# Minibinder replacements against Ligilactobacillus salivarius YbeY

The target was the endoribonuclease YbeY from Ligilactobacillus salivarius.

Target sequence: MDLEIFDDTNSVPAEKIQLVKDVLEFSGKYLELPEDTEMSVTLMNNEQIHEINLKYRGVDKATDVISFAIEEDDPDELPIILPDDVDFEEPKNIGDMMISMDKVKEQAEYLGHSEDRELGFLTVHGFLHLNGYDHMKAEDEKVMFKLQRDILDAYGLKR

Starting minibinder, 67 residues: SPLAAFLRAFFLNPKQPKRKQLRNVRRARRITEAMLAAARRRGDRGGTRLNEEILRILEEIAEEIRQ

Here is the predicted structure of the unmutated complex.
Amino acid sequence: MDLEIFDDTNSVPAEKIQLVKDVLEFSGKYLELPEDTEMSVTLMNNEQIHEINLKYRGVDKATDVISFAIEEDDPDELPIILPDDVDFEEPKNIGDMMISMDKVKEQAEYLGHSEDRELGFLTVHGFLHLNGYDHMKAEDEKVMFKLQRDILDAYGLKR
Amino acid sequence: SPLAAFLRAFFLNPKQPKRKQLRNVRRARRITEAMLAAARRRGDRGGTRLNEEILRILEEIAEEIRQ
Repeated sequence: MDLEIFDDTNSVPAEKIQLVKDVLEFSGKYLELPEDTEMSVTLMNNEQIHEINLKYRGVDKATDVISFAIEEDDPDELPIILPDDVDFEEPKNIGDMMISMDKVKEQAEYLGHSEDRELGFLTVHGFLHLNGYDHMKAEDEKVMFKLQRDILDAYGLKR
Repeated sequence: SPLAAFLRAFFLNPKQPKRKQLRNVRRARRITEAMLAAARRRGDRGGTRLNEEILRILEEIAEEIRQ
């Protein structure tokens, strides 16, 4: 995968950033995505993700993960017109996610497992949303959460 | 340079979040790489130099966005 990871807190340890990278690379291979598949992750605190949640989803509270999937017909994307002798193939961008590191800590503590396990779980969760998985219905929820567990178990994240 | 100033003004759009700025820059880099490959195949020395300069500027812009 071709990943851009932003740390908007300026305080996330390098090993946590690397964990997000490694989990996403593994998850991309697990779903057999093209090697050049693009996406971004922005690591935030509760205040920062609260502002995003309010602005873009109209929800006045912090949340753990926000995912913005790329729509096939992006109205802000300009058409490309290239000369006939230019060979250009654009890699797929699946979109962007934001993760609250504060929620990682809070939920790891509440659920009784490591911050690494919680960060890995939220990373896979957001990744599956970018790939069109959904948990709005009970059947879809069961499929998505099983896939999340299967990916995390295959990666080998410990509690 | 006037080219660098133009590209910076275009890609460092303060109304867009860093993730969108960077996505736009990465797309421009891929297009410029394809243009460069075509210019080299044609033996177009001017096009080759121009696209090499554009790539250098785009990488500098990408690094700035990541800061």

The target site spanned strands bearing acidic (D2, E4, E38, D96) and hydrophobic side chains (F6, F68, M98), and a similarly mixed loop region from L78 to P91. All structures and outcomes here were computed, and none was measured in an experiment.

## Q16→M + M35→L

Replacing binder loop residue Q16 and helix 2 residue M35 left predicted affinity about the same. Neither this mutant nor the start could be placed reliably on the target, so there were no contacts to compare. The start remained the running best.

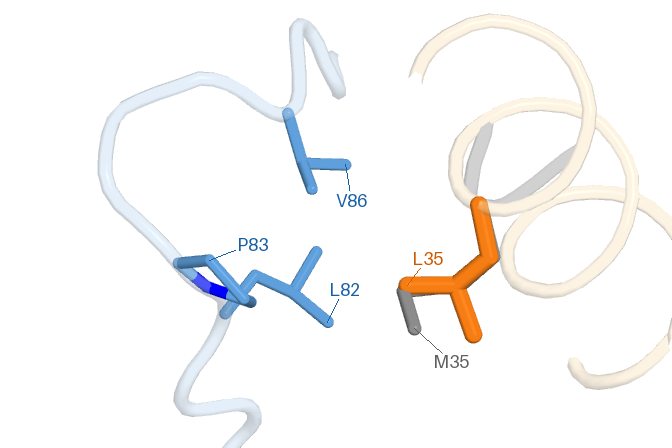
M35→L near target L82, P83 and V86, with the old side chain gray, the new one orange and target residues blue. Here and below, any dashes link polar atoms that lie close in one sampled model; the text goes by what most predictions agree on, which may be fewer bonds.

## R19→Y + R30→H

Predicted affinity was higher with these helix 2 replacements, and the mutant became the running best. A credible pose emerged: binder Y19 lay against target F68, D96 and M98, while H30 hydrogen-bonded to target E38 and met F88 and P91. An aromatic ring plausibly suited the partly hydrophobic strand surface better than arginine, though neither replacement was tested alone.

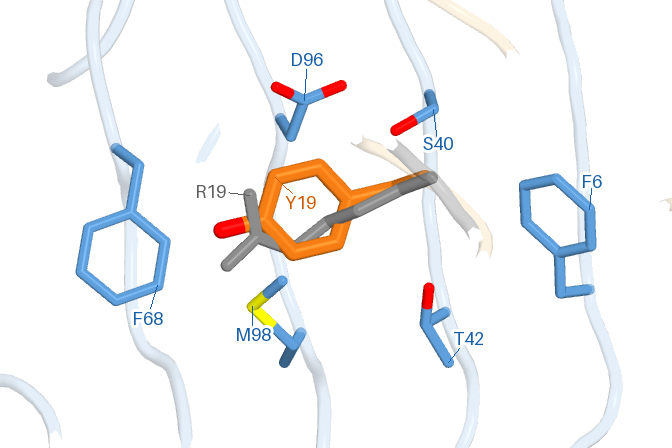
R19→Y with target F6, F68, D96 and M98.

## H30→R + R42→N

This helix 2 pair made no clear difference to predicted affinity and was not kept. Binder R30 formed salt bridges with target D2 and E38, while N42 traded a salt bridge to target D85 for a hydrogen bond. The pose survived the return of R30, suggesting that Y19 mattered more in the previous gain.

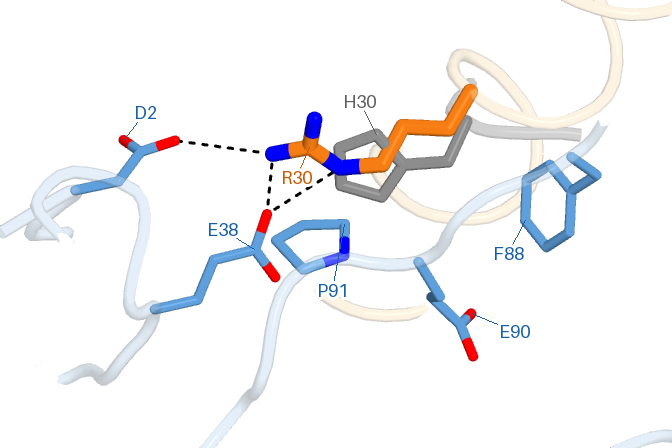
H30→R with target D2, E38, F88, E90 and P91.

## R27→N + I65→W

Changing these positions in helices 2 and 3 lowered predicted affinity, and the mutant was dropped. Binder R27 had rested on target I80 and paired with E77 and E90, whereas I65 had only grazed target F6. No reliable pose remained, perhaps through lost charge pairing, added bulk, or both.

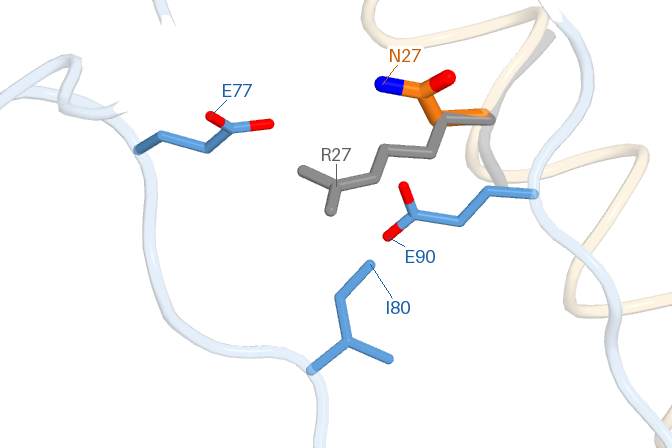
R27→N with target E77, I80 and E90.

## L22→N + R23→G + H30→Y + A38→V

Predicted affinity was far lower for this helix 2 mutant, which had no dependable placement and was discarded. Binder L22 had covered target E4 and F6, R23 had paired with target D96, H30 had bonded to target E38, and A38 had met target D85 and V86. Losing hydrophobic surface and charge may have hurt, and glycine can weaken a helix, but the effects were inseparable.

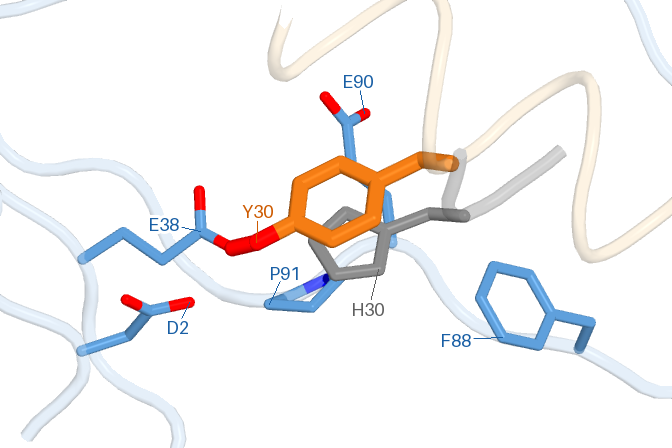
H30→Y with target D2, E38, F88, E90 and P91.

## Q16→N + K18→R + G47→A + I65→V

These replacements, spread over the loop and helices 2 and 3, left predicted affinity essentially level and were not retained. Binder R18 kept lysine's contact with target F6 and added a salt bridge to D8, while N16, A47 and V65 made little or no contact. Binder R26 lost its bridges to target E4 and E38, possibly offsetting the addition.

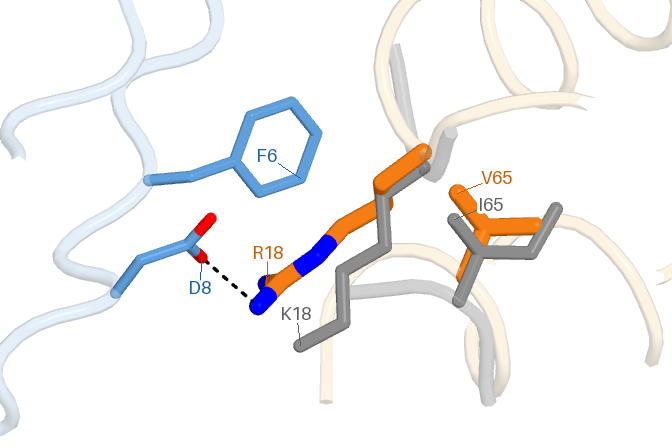
K18→R and I65→V with target F6 and D8.

## Y19→V + R23→S

Shortening both helix 2 side chains gave lower predicted affinity, so the running best stood. The pose became uncertain. Valine probably could not cover target F68 and M98 as tyrosine had, and serine lacked the charge to pair with target D96.

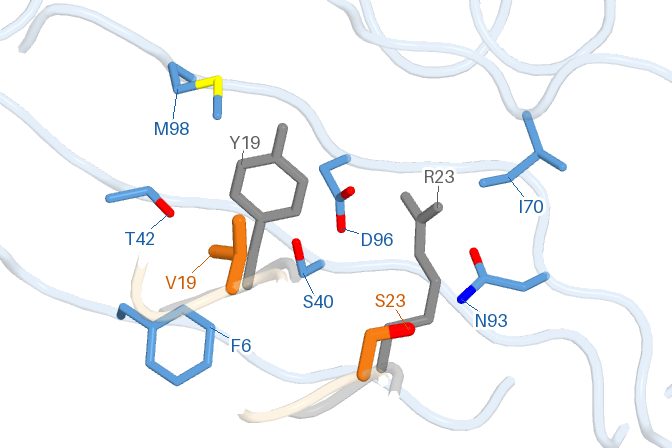
Y19→V and R23→S with target F6, I70, D96 and M98.

## R23→T + R26→K + R27→Y + H30→V

This helix 2 mutant had lower predicted affinity and was set aside, with no trustworthy pose. The binder's arginines had reached target D96 (from R23), D2, E4 and E38 (from R26), and E77 and E90 (from R27). Removing much of that charge, along with the H30 hydrogen bond, likely made a poor match for the acidic surface.

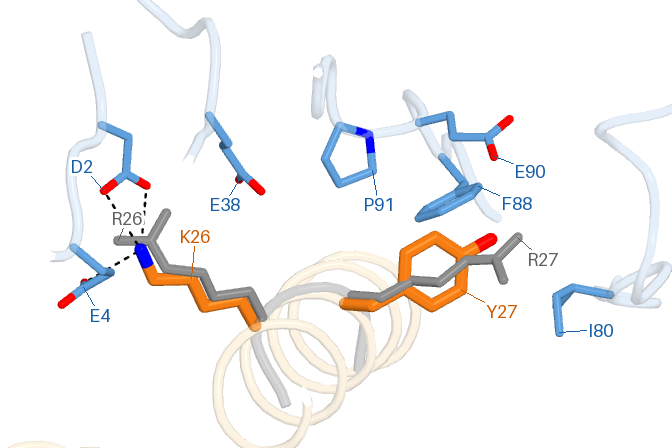
R27→Y and R26→K with target D2, E4, E38, I80 and E90.

## K18→N + I31→P

Predicted affinity was slightly higher with this helix 2 pair, which was carried forward. Binder N18 gave up contact with target F6, while P31 kept target I80 and F88 and added L82. Binder R23 and R27 gained hydrogen bonds to the target backbone at F68 and L78, respectively. Proline usually strains a helix and other contacts were lost, so the small gain had no clear explanation.

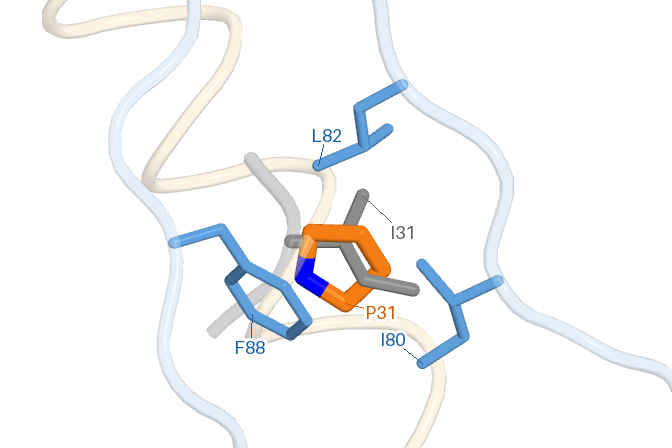
I31→P with target I80, L82 and F88.

## N18→R + Y19→W + L22→F + P31→I

Together these helix 2 replacements made predicted affinity far higher, giving a new running best. Where N18 had made no lasting contact, binder R18 lay on target F6, bonded to the D7 backbone and paired with D8. Binder W19 set a larger ring against target F68, D96 and M98, and F22 reached target E4 as well as F6. Restoring I31 lost target L82 but may have steadied the helix. Broader aromatic coverage of the strands was a plausible contributor, although no single replacement could be credited.

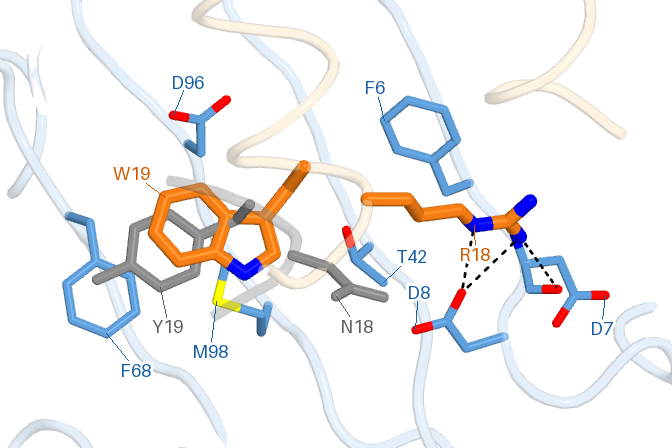
Y19→W and N18→R with target F6, D7, D8, F68, D96 and M98.

## Q16→R + W19→Y + R26→K + I31→V

Lower predicted affinity followed these loop and helix 2 replacements, and none was kept. Binder R16 gained a salt bridge to target D76, and V31 retained isoleucine's partners. However, Y19 met target F6 in place of F68, and K26 lost arginine's hydrogen bonds to the target backbone at D2 and M39. Charge alone may not have substituted for arginine's branched hydrogen-bonding group.

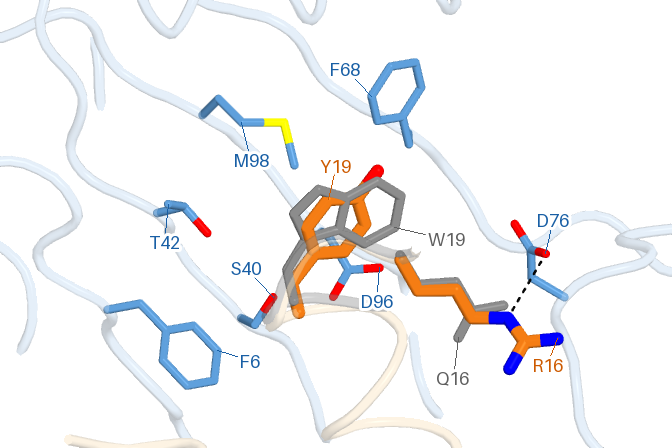
W19→Y and Q16→R with target F6, F68, D76, D96 and M98.

## H30→N + A62→M

This mutant's predicted affinity was slightly higher, making it the running best. In helix 2, binder N30 kept the hydrogen bond to target E38 and contact with F88 but no longer reached E90 or P91. Binder R26 gained a salt bridge to target E38, perhaps given room by its smaller neighbor. M62, in helix 3, made no persistent target contact, and its contribution was unresolved.

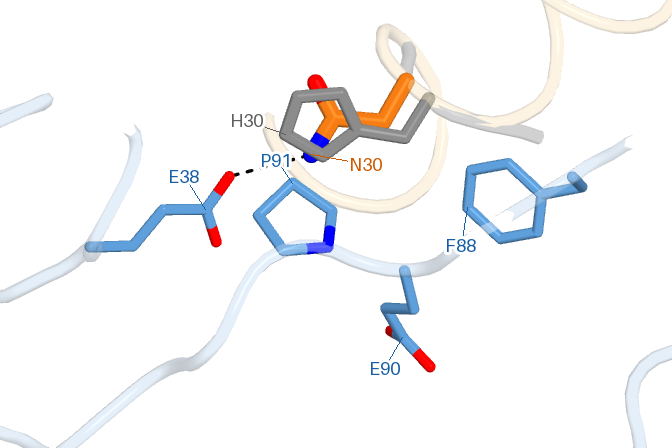
H30→N with target E38, F88, E90 and P91.

## P2→L + M35→L

Predicted affinity hardly moved with these leucines, and neither was adopted. Binder position 2, in helix 1, stayed out of the interface. In helix 2, L35 kept methionine's contact with target V86 but lost P83, apparently at little cost.

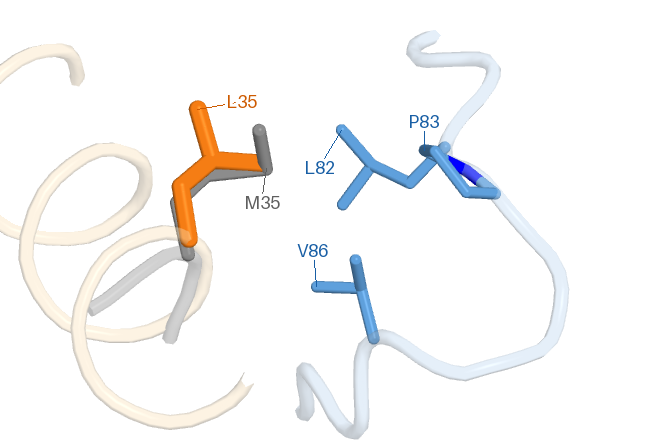
M35→L with target L82, P83 and V86.

## K20→Y + R41→W

Aromatics at these helix 2 positions gave much the same predicted affinity, leaving the running best in place. Binder Y20 only brushed target D76, where lysine had made no stable contact, and W41 lost arginine's hydrogen bond to the target D85 backbone. Neither ring appeared to find a surface to cover.

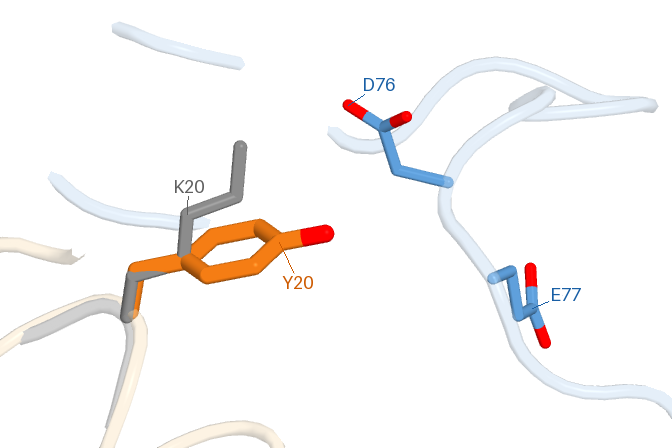
K20→Y with target D76 and E77.

## W19→H + R23→Q

With this helix 2 pair, predicted affinity was lower, and the mutant was rejected. Binder H19 still met target F6, D96 and M98 but missed F68. Q23 made only glancing contacts, losing arginine's salt bridges to target D73 and D96. The smaller ring, the missing charge or both could have accounted for the decline.

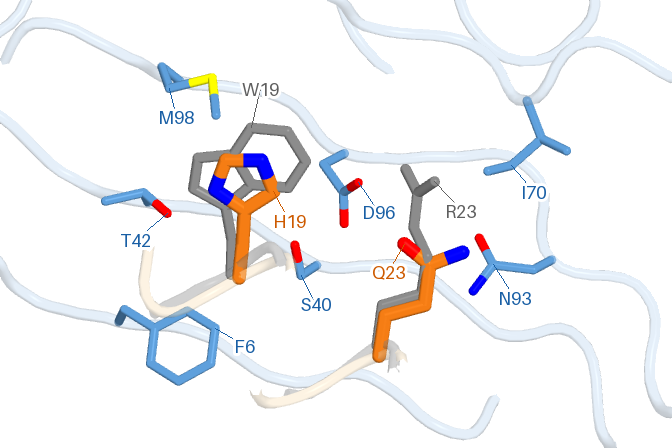
W19→H and R23→Q with target F6, I70, N93, D96 and M98.

## K15→G + N30→H

Predicted affinity came out slightly lower for these loop and helix 2 replacements, which were not kept. The binder's G15 backbone bonded to target K55, which lysine had only skimmed, and H30 regained target E90 and P91. Meanwhile binder R27 and R29 lost salt bridges to target E90 and D2. This fitted a mild preference for N30, though position 30 was never changed alone.

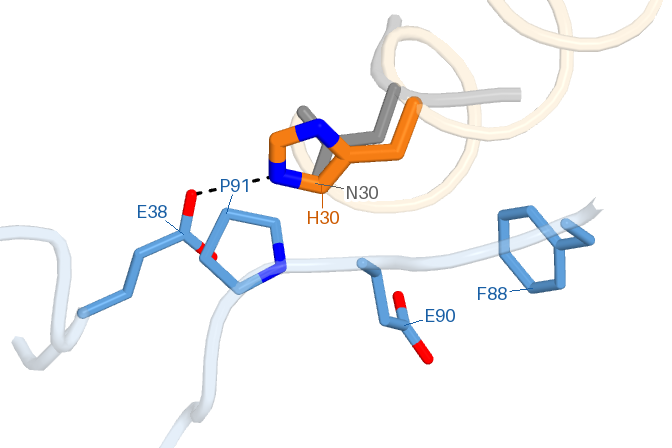
N30→H with target E38, F88, E90 and P91.

## K18→R + R19→W + L22→F + R30→N + A62→M

The overall best was the H30→N + A62→M mutant, which differed from the start by these net replacements. Its predicted affinity was far higher than the start's, and its interface was modelled with moderate confidence.

Final sequence: SPLAAFLRAFFLNPKQPRWKQFRNVRRARNITEAMLAAARRRGDRGGTRLNEEILRILEEIMEEIRQ

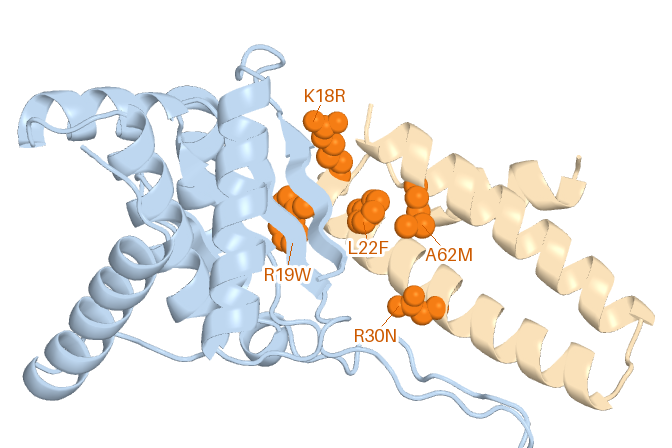
The final complex, with the target pale blue, the binder pale orange and side chains that differ from the start as orange spheres.

## What the target wanted from a binder

The predictions favored a binder whose helix 2 combined aromatic rings with arginines. Large aromatics at binder positions 19 and 22 covered the target strands around F6, F68 and M98. Arginines met the surrounding acids: R18 paired with target D8, R23 with target D73 and D96, R26 with target D2 and E38, and R27 with target E90. Position 30 suited a polar partner for target E38, with asparagine perhaps marginally preferred. Farther along, nonpolar binder I31, A34, M35 and A38 lined the target loop at I80, P83, V86 and F88.

The predictions disfavored mutants that shrank the ring at binder position 19 or replaced R23, R26 or R27, while aromatics at 20 and 41 brought no evident benefit. Because every mutant combined replacements, these preferences remained inferences.